Biochemist: The starting design is an 85-residue minibinder: MTIEDLLEAAKKLKGYSVKYFEIGRLVEIEKKVGEDVIPYYAWINKNGNIKAVRVKFGKDGKDTQESMKLNKFSSIESFIKWIEQ

Its target is the YkuD-family L,D-peptidoglycan transpeptidase from Amorphus, possibly just one domain: MRRRPGTTTQGLLSVDGRTLPCALGSGGLAVRKREGDGATPIGRFWLKAALFRADRVAPPAGDLPIRATRADDGWSDDPGSALYNLFVRLPQTLSHERLMRTDHLYDVVVITDHNRTPRVRRHGSAVFLHCSREGLTPTAGCVALPRETWRRLGAHLVRNRPIDIDAVARPVRRRRARPFFRRTRSAI

How does the binder sit?

Structural biologist: All structures and binding effects here are predictions, not measurements. The binder's Phe21, Ile23 and Gly24 meet the target loop from Ala54 to Val57. Its strands lie against target Phe52 and the stretch from Pro65 to Arg70, where binder Glu28 and Glu30 form salt bridges with Arg70.

Biochemist: Binder Tyr41 rests against target Arg67, Ala68 and Arg70, hydrogen-bonding to Arg70. I need something at least as good as the start. Does Y41V clear that bar?

Structural biologist: No, it is predicted to fall short. Valine keeps only Arg67, probably because it cannot span the surface a ring covers. Binder Met68 picks up target Ala49 and Phe87, without making up the difference.

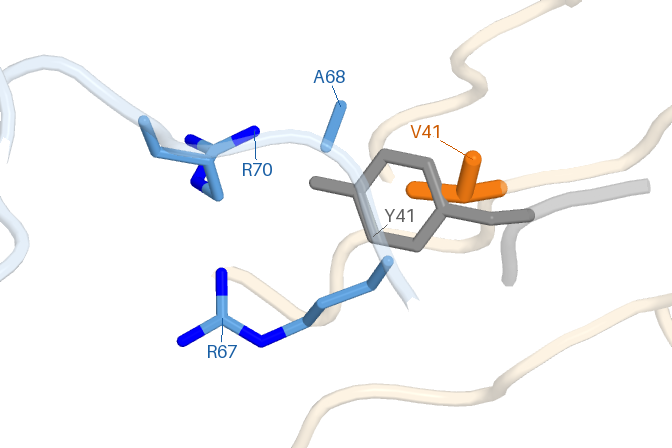
Y41V, with the old side chain gray, the new one orange, and target Arg67, Ala68 and Arg70 blue. Throughout, dashed lines are the polar contacts of just the one model drawn; only those that persist from model to model count as bonds in the text.

Biochemist: Tell me what Y41E, replacing that same ring, does to affinity.

Structural biologist: It lowers predicted affinity. The binder sits differently, with Glu41 forming salt bridges to target Lys48 and Arg159. Those charge pairs apparently cannot replace the aromatic packing.

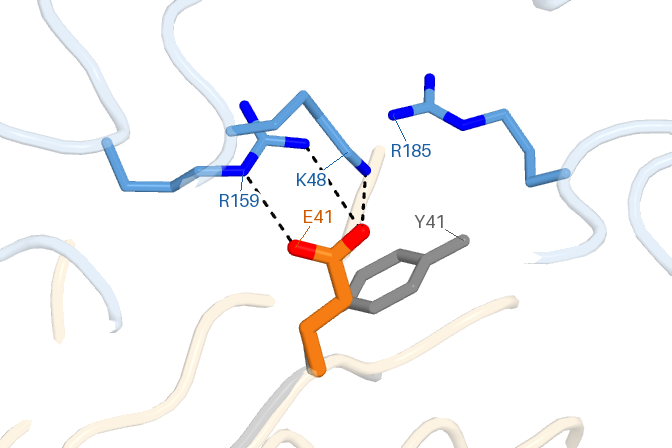
Y41E with target Lys48, Arg159 and Arg185, the old binder laid onto the new pose.

Biochemist: Binder Phe21 leans on target Ala54. How does F21R affect the thermodynamic favourability of binding?

Structural biologist: It drops sharply in the prediction, and no reliable binding arrangement emerges. A charged side chain is probably a poor partner for alanine's methyl group.

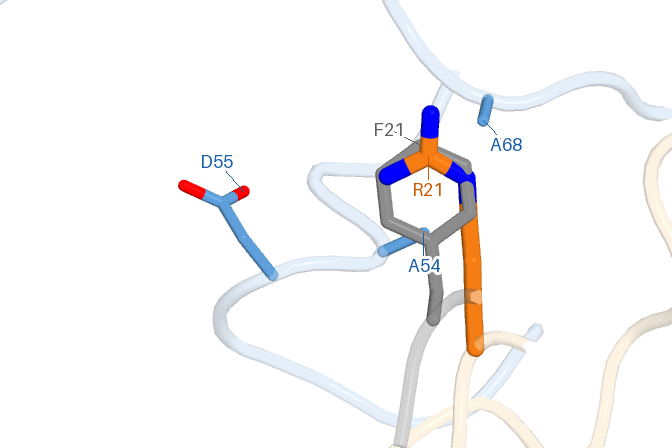
F21R with target Ala54, Asp55 and Ala68.

Biochemist: Binder Gly24 makes a backbone-to-backbone hydrogen bond with target Ala54, and binder Met68 lies against target Pro65 and Arg67. Does G24L/M68L at least match the start?

Structural biologist: No, it is predicted to fall far short, with no dependable placement. Leucine might crowd the backbone contact at 24 or fit poorly at 68; this mutant cannot separate the two.

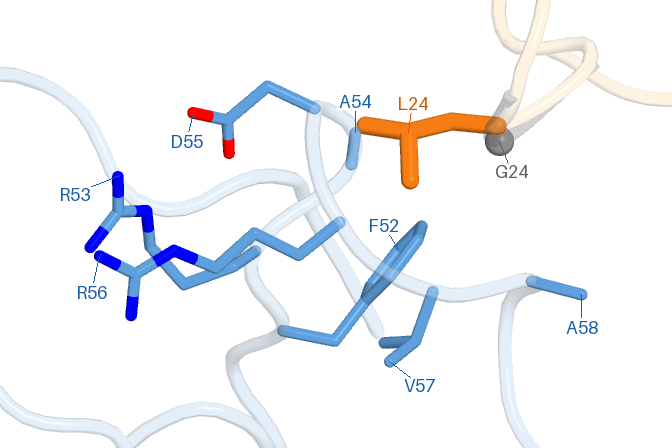
G24L laid onto the earlier pose, with target Phe52 through Ala58.

Biochemist: What does F21K do to affinity, swapping the ring against target Ala54 for lysine?

Structural biologist: It greatly lowers expected affinity, leaving the binder's position uncertain. As with arginine, a flexible chain ending in a charge seems no substitute for a flat, nonpolar face.

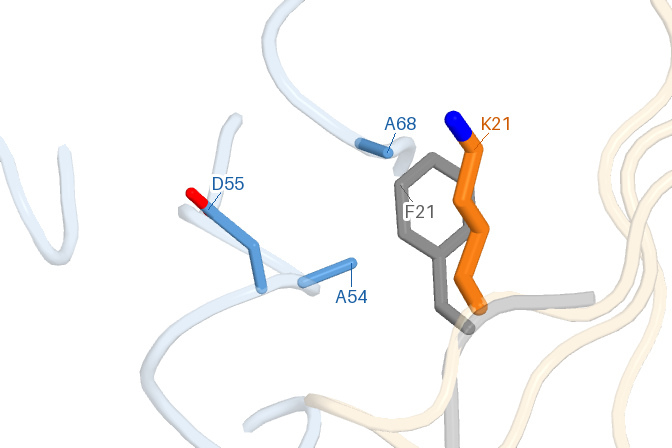
F21K laid onto the earlier pose, with target Ala54, Asp55 and Ala68.

Biochemist: How favourable is binding with G24F, changing only the glycine that hydrogen-bonds to target Ala54?

Structural biologist: Far less so, as computed, and no convincing complex forms. Glycine probably permits a close approach or backbone turn that bulky residues cannot manage.

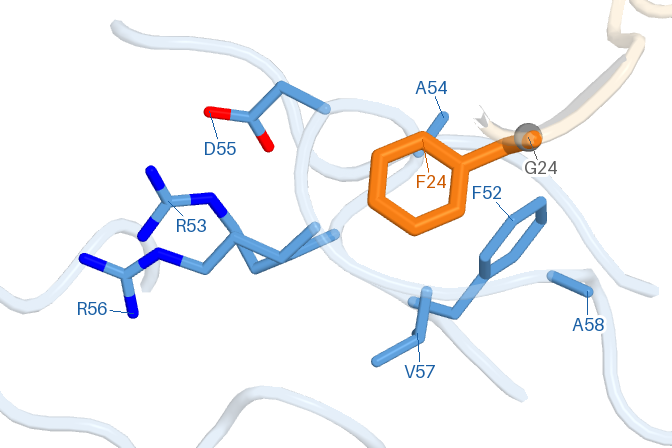
G24F laid onto the earlier pose, with target Phe52 through Ala58.

Biochemist: M68V shortens the binder side chain touching target Pro65 and Arg67. Is it as good as the start?

Structural biologist: No, it is predicted to be much worse, with no trustworthy docking. Methionine's length and flexibility may be needed to reach along those residues.

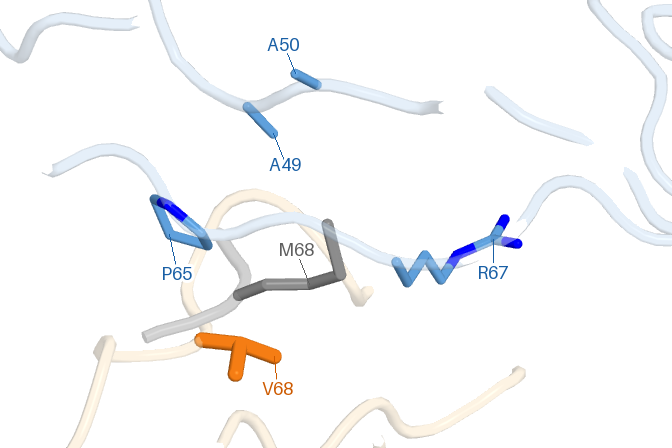
M68V with target Ala49, Ala50, Pro65 and Arg67.

Biochemist: Tell me what F21D does to affinity, putting an acid where the ring meets target Ala54.

Structural biologist: Modelled affinity falls steeply, and the placement is again unresolved. Both charge signs fare badly, suggesting that the loss of hydrophobic packing is what matters.

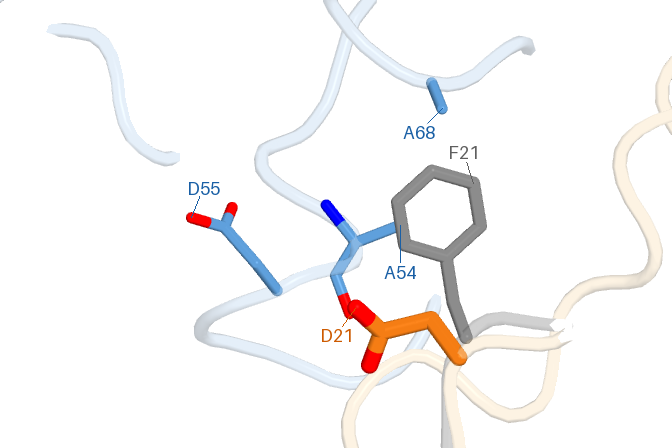
F21D laid onto the earlier pose, with target Ala54, Asp55 and Ala68.

Biochemist: Binder Ile23 nestles against target Asp55, Arg56 and Val57. How does I23Y affect the favourability of binding?

Structural biologist: It goes far down in the prediction. There is no reliable complex to inspect, but tyrosine may be too large for this loop-to-loop fit.

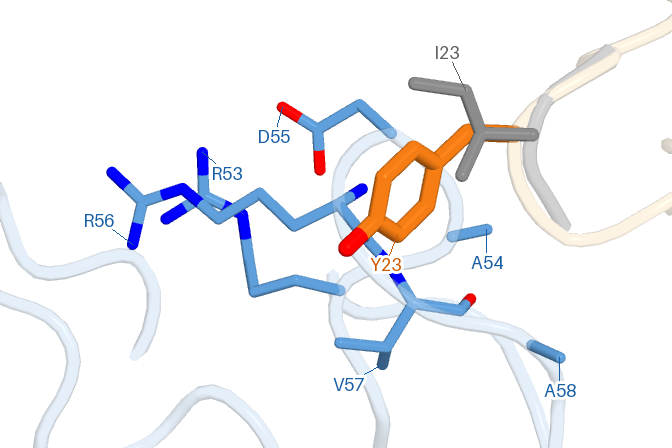
I23Y laid onto the earlier pose, with target Arg53 through Ala58.

Biochemist: Binder Val53 touches target Pro65, while binder Gly61 has no consistent partner. Does V53L/G61M clear the bar?

Structural biologist: No, its predicted binding is weaker. The binder shifts: Leu53 meets target Ile66, Met61 meets target Phe87 and Arg89, and binder Phe57 trades Arg89 for Arg67. Added bulk may displace existing packing, though either edit could be responsible.

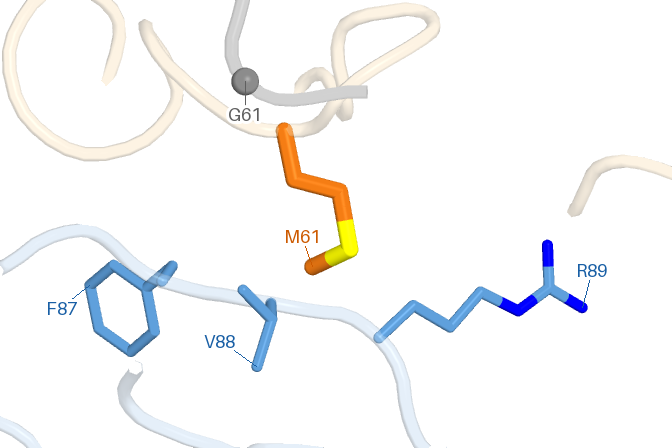
G61M with target Phe87, Val88 and Arg89, the old binder laid onto the new pose.

Biochemist: Binder Phe57 contacts target Phe87 and Arg89, and binder Leu70 contacts target Asp63. What does F57E/L70I do to affinity?

Structural biologist: It lowers computed affinity, so the starting design remains the current lead. Glu57 forms a salt bridge with Arg89, and Ile70 moves to target Leu64 and Pro65. Losing the aromatic contact may outweigh the charge pair, but neither edit is isolated.

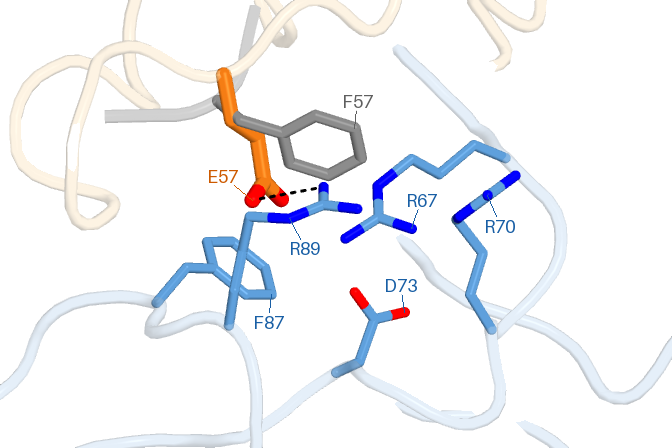
F57E with target residues including Phe87 and Arg89.

Biochemist: Neither Val37 nor Gly61 of the binder touches the target steadily. How does V37Q/G61A affect the favourability of binding?

Structural biologist: It goes up in the prediction, and this mutant becomes the current lead. Gln37 only grazes target Arg70, and Ala61 brushes target Ala82 and Leu83. Such faint contacts do not explain the gain.

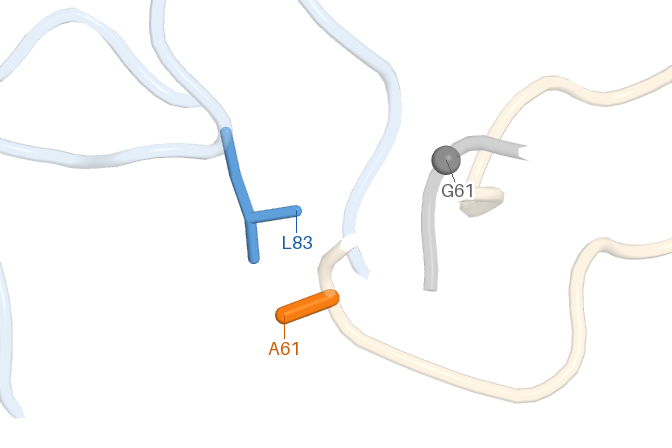
G61A with target Leu83, the old binder laid onto the new pose.

Biochemist: In that binder, Ile23 contacts target Arg56 and Val57, and Trp43 covers target Ile66. Does adding I23F/W43F at least match the current lead?

Structural biologist: No, it is predicted to fall far below, without a credible bound position. A ring at 23 echoes I23Y, but shrinking the ring at 43 could also cost packing.

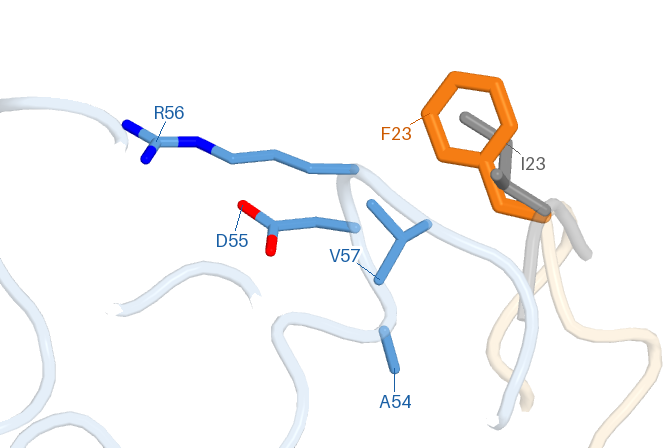
I23F with target Ala54, Asp55, Arg56 and Val57.

Biochemist: The current lead's Tyr41 lies on target Arg67 and Ala68 and hydrogen-bonds to Arg70. Tell me what Y41W does to affinity.

Structural biologist: It raises predicted affinity, and the edit is kept. Trp41 packs against all three without that hydrogen bond. Given the valine and glutamate results, a broad aromatic face seems to be what counts, plausibly because it suits arginine's long chain and flat tip.

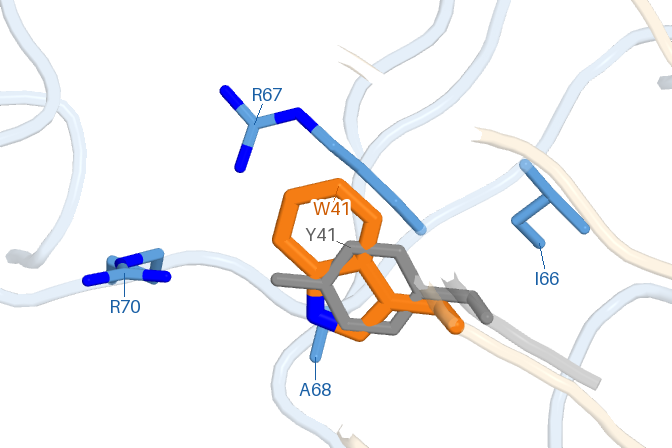
Y41W with target Ile66, Arg67, Ala68 and Arg70.

Biochemist: Binder Pro39 just skims target Arg70. How does adding P39I affect the favourability of binding?

Structural biologist: It goes up, as modelled, so this edit joins the current lead. Ile39 rests against Arg70. Binder Trp43 gains target Pro59, and binder Lys51 hydrogen-bonds to target Gly62's backbone. Meanwhile, binder Phe21 and Leu26 lose target Ala68, and binder Leu70 loses target Pro65. Isoleucine suits strands better than proline, so both backbone geometry and packing may contribute.

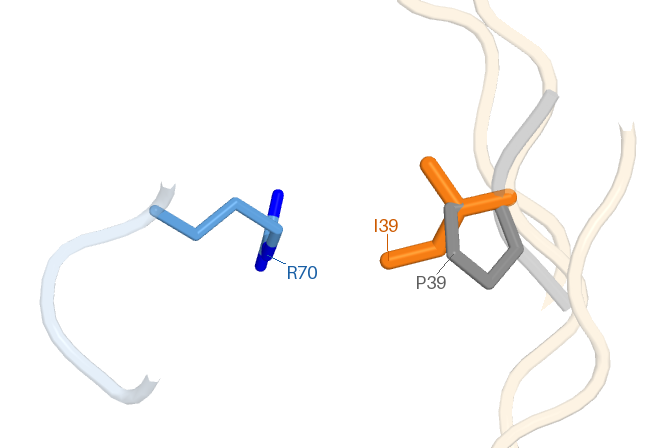
P39I with target Arg70.

Biochemist: Binder Glu30 now has only glancing contact with target Arg70. Does E30N hold level with the current lead?

Structural biologist: No, it is predicted to fall far short. Asn30 has no steady partner, and the binder shifts, losing the Trp43 contact with target Pro59 and the hydrogen bonds from Lys51 and Gln65 to target Gly62 and Arg67. The negative charge may help orient the binder near Arg70, though so light a contact hardly explains so large a loss.

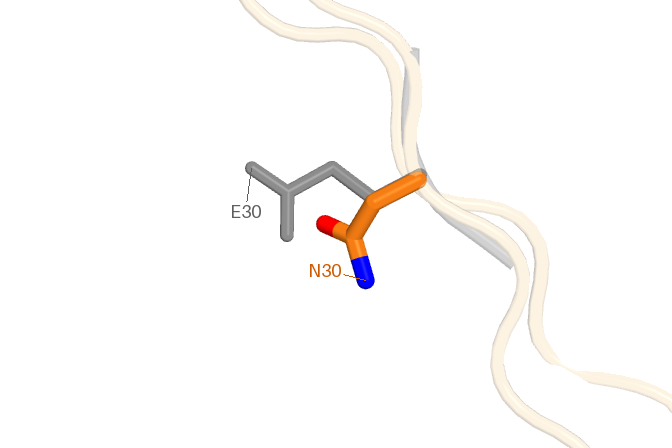
E30N, with the old binder laid onto the new pose.

Biochemist: Which design comes out best overall?

Structural biologist: The one carrying V37Q/P39I/Y41W/G61A, predicted to bind far better than the start, with a confidently modelled interface: MTIEDLLEAAKKLKGYSVKYFEIGRLVEIEKKVGEDQIIYWAWINKNGNIKAVRVKFGKDAKDTQESMKLNKFSSIESFIKWIEQ

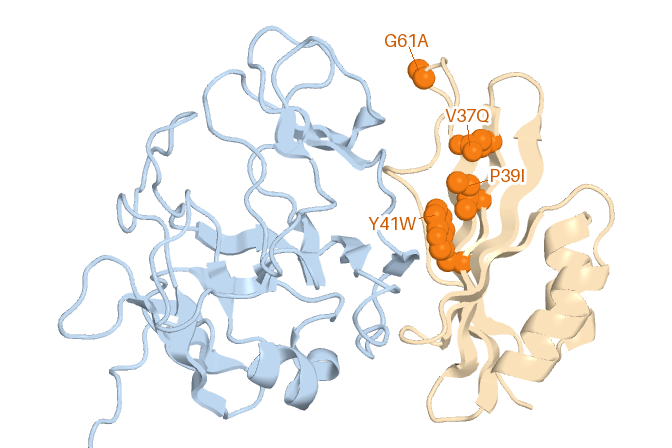
The final complex, with the target pale blue, the binder pale orange, and side chains differing from the start as orange spheres.

Biochemist: So what does this target want from a binder?

Structural biologist: Around target Arg67, Ala68 and Arg70, the predictions favor a broad aromatic at binder position 41, isoleucine at 39 and glutamate at 30, alongside the untested Glu28 salt bridge. Against the target's Ala54 to Val57 loop, they favor a nonpolar ring at 21, isoleucine at 23 and glycine at 24. Flexible binder Met68 suits target Pro65 and Arg67.

Keeping binder Trp43, Val53, Phe57 and Leu70 looks prudent, as does adopting Gln37 with Ala61, but that evidence comes only from paired edits. The predictions argue against charge at 21, a ring at 23, bulk at 24, valine or glutamate at 41, valine at 68 and asparagine at 30. Neither mutant that trades an aromatic contact for a salt bridge is predicted to come out ahead.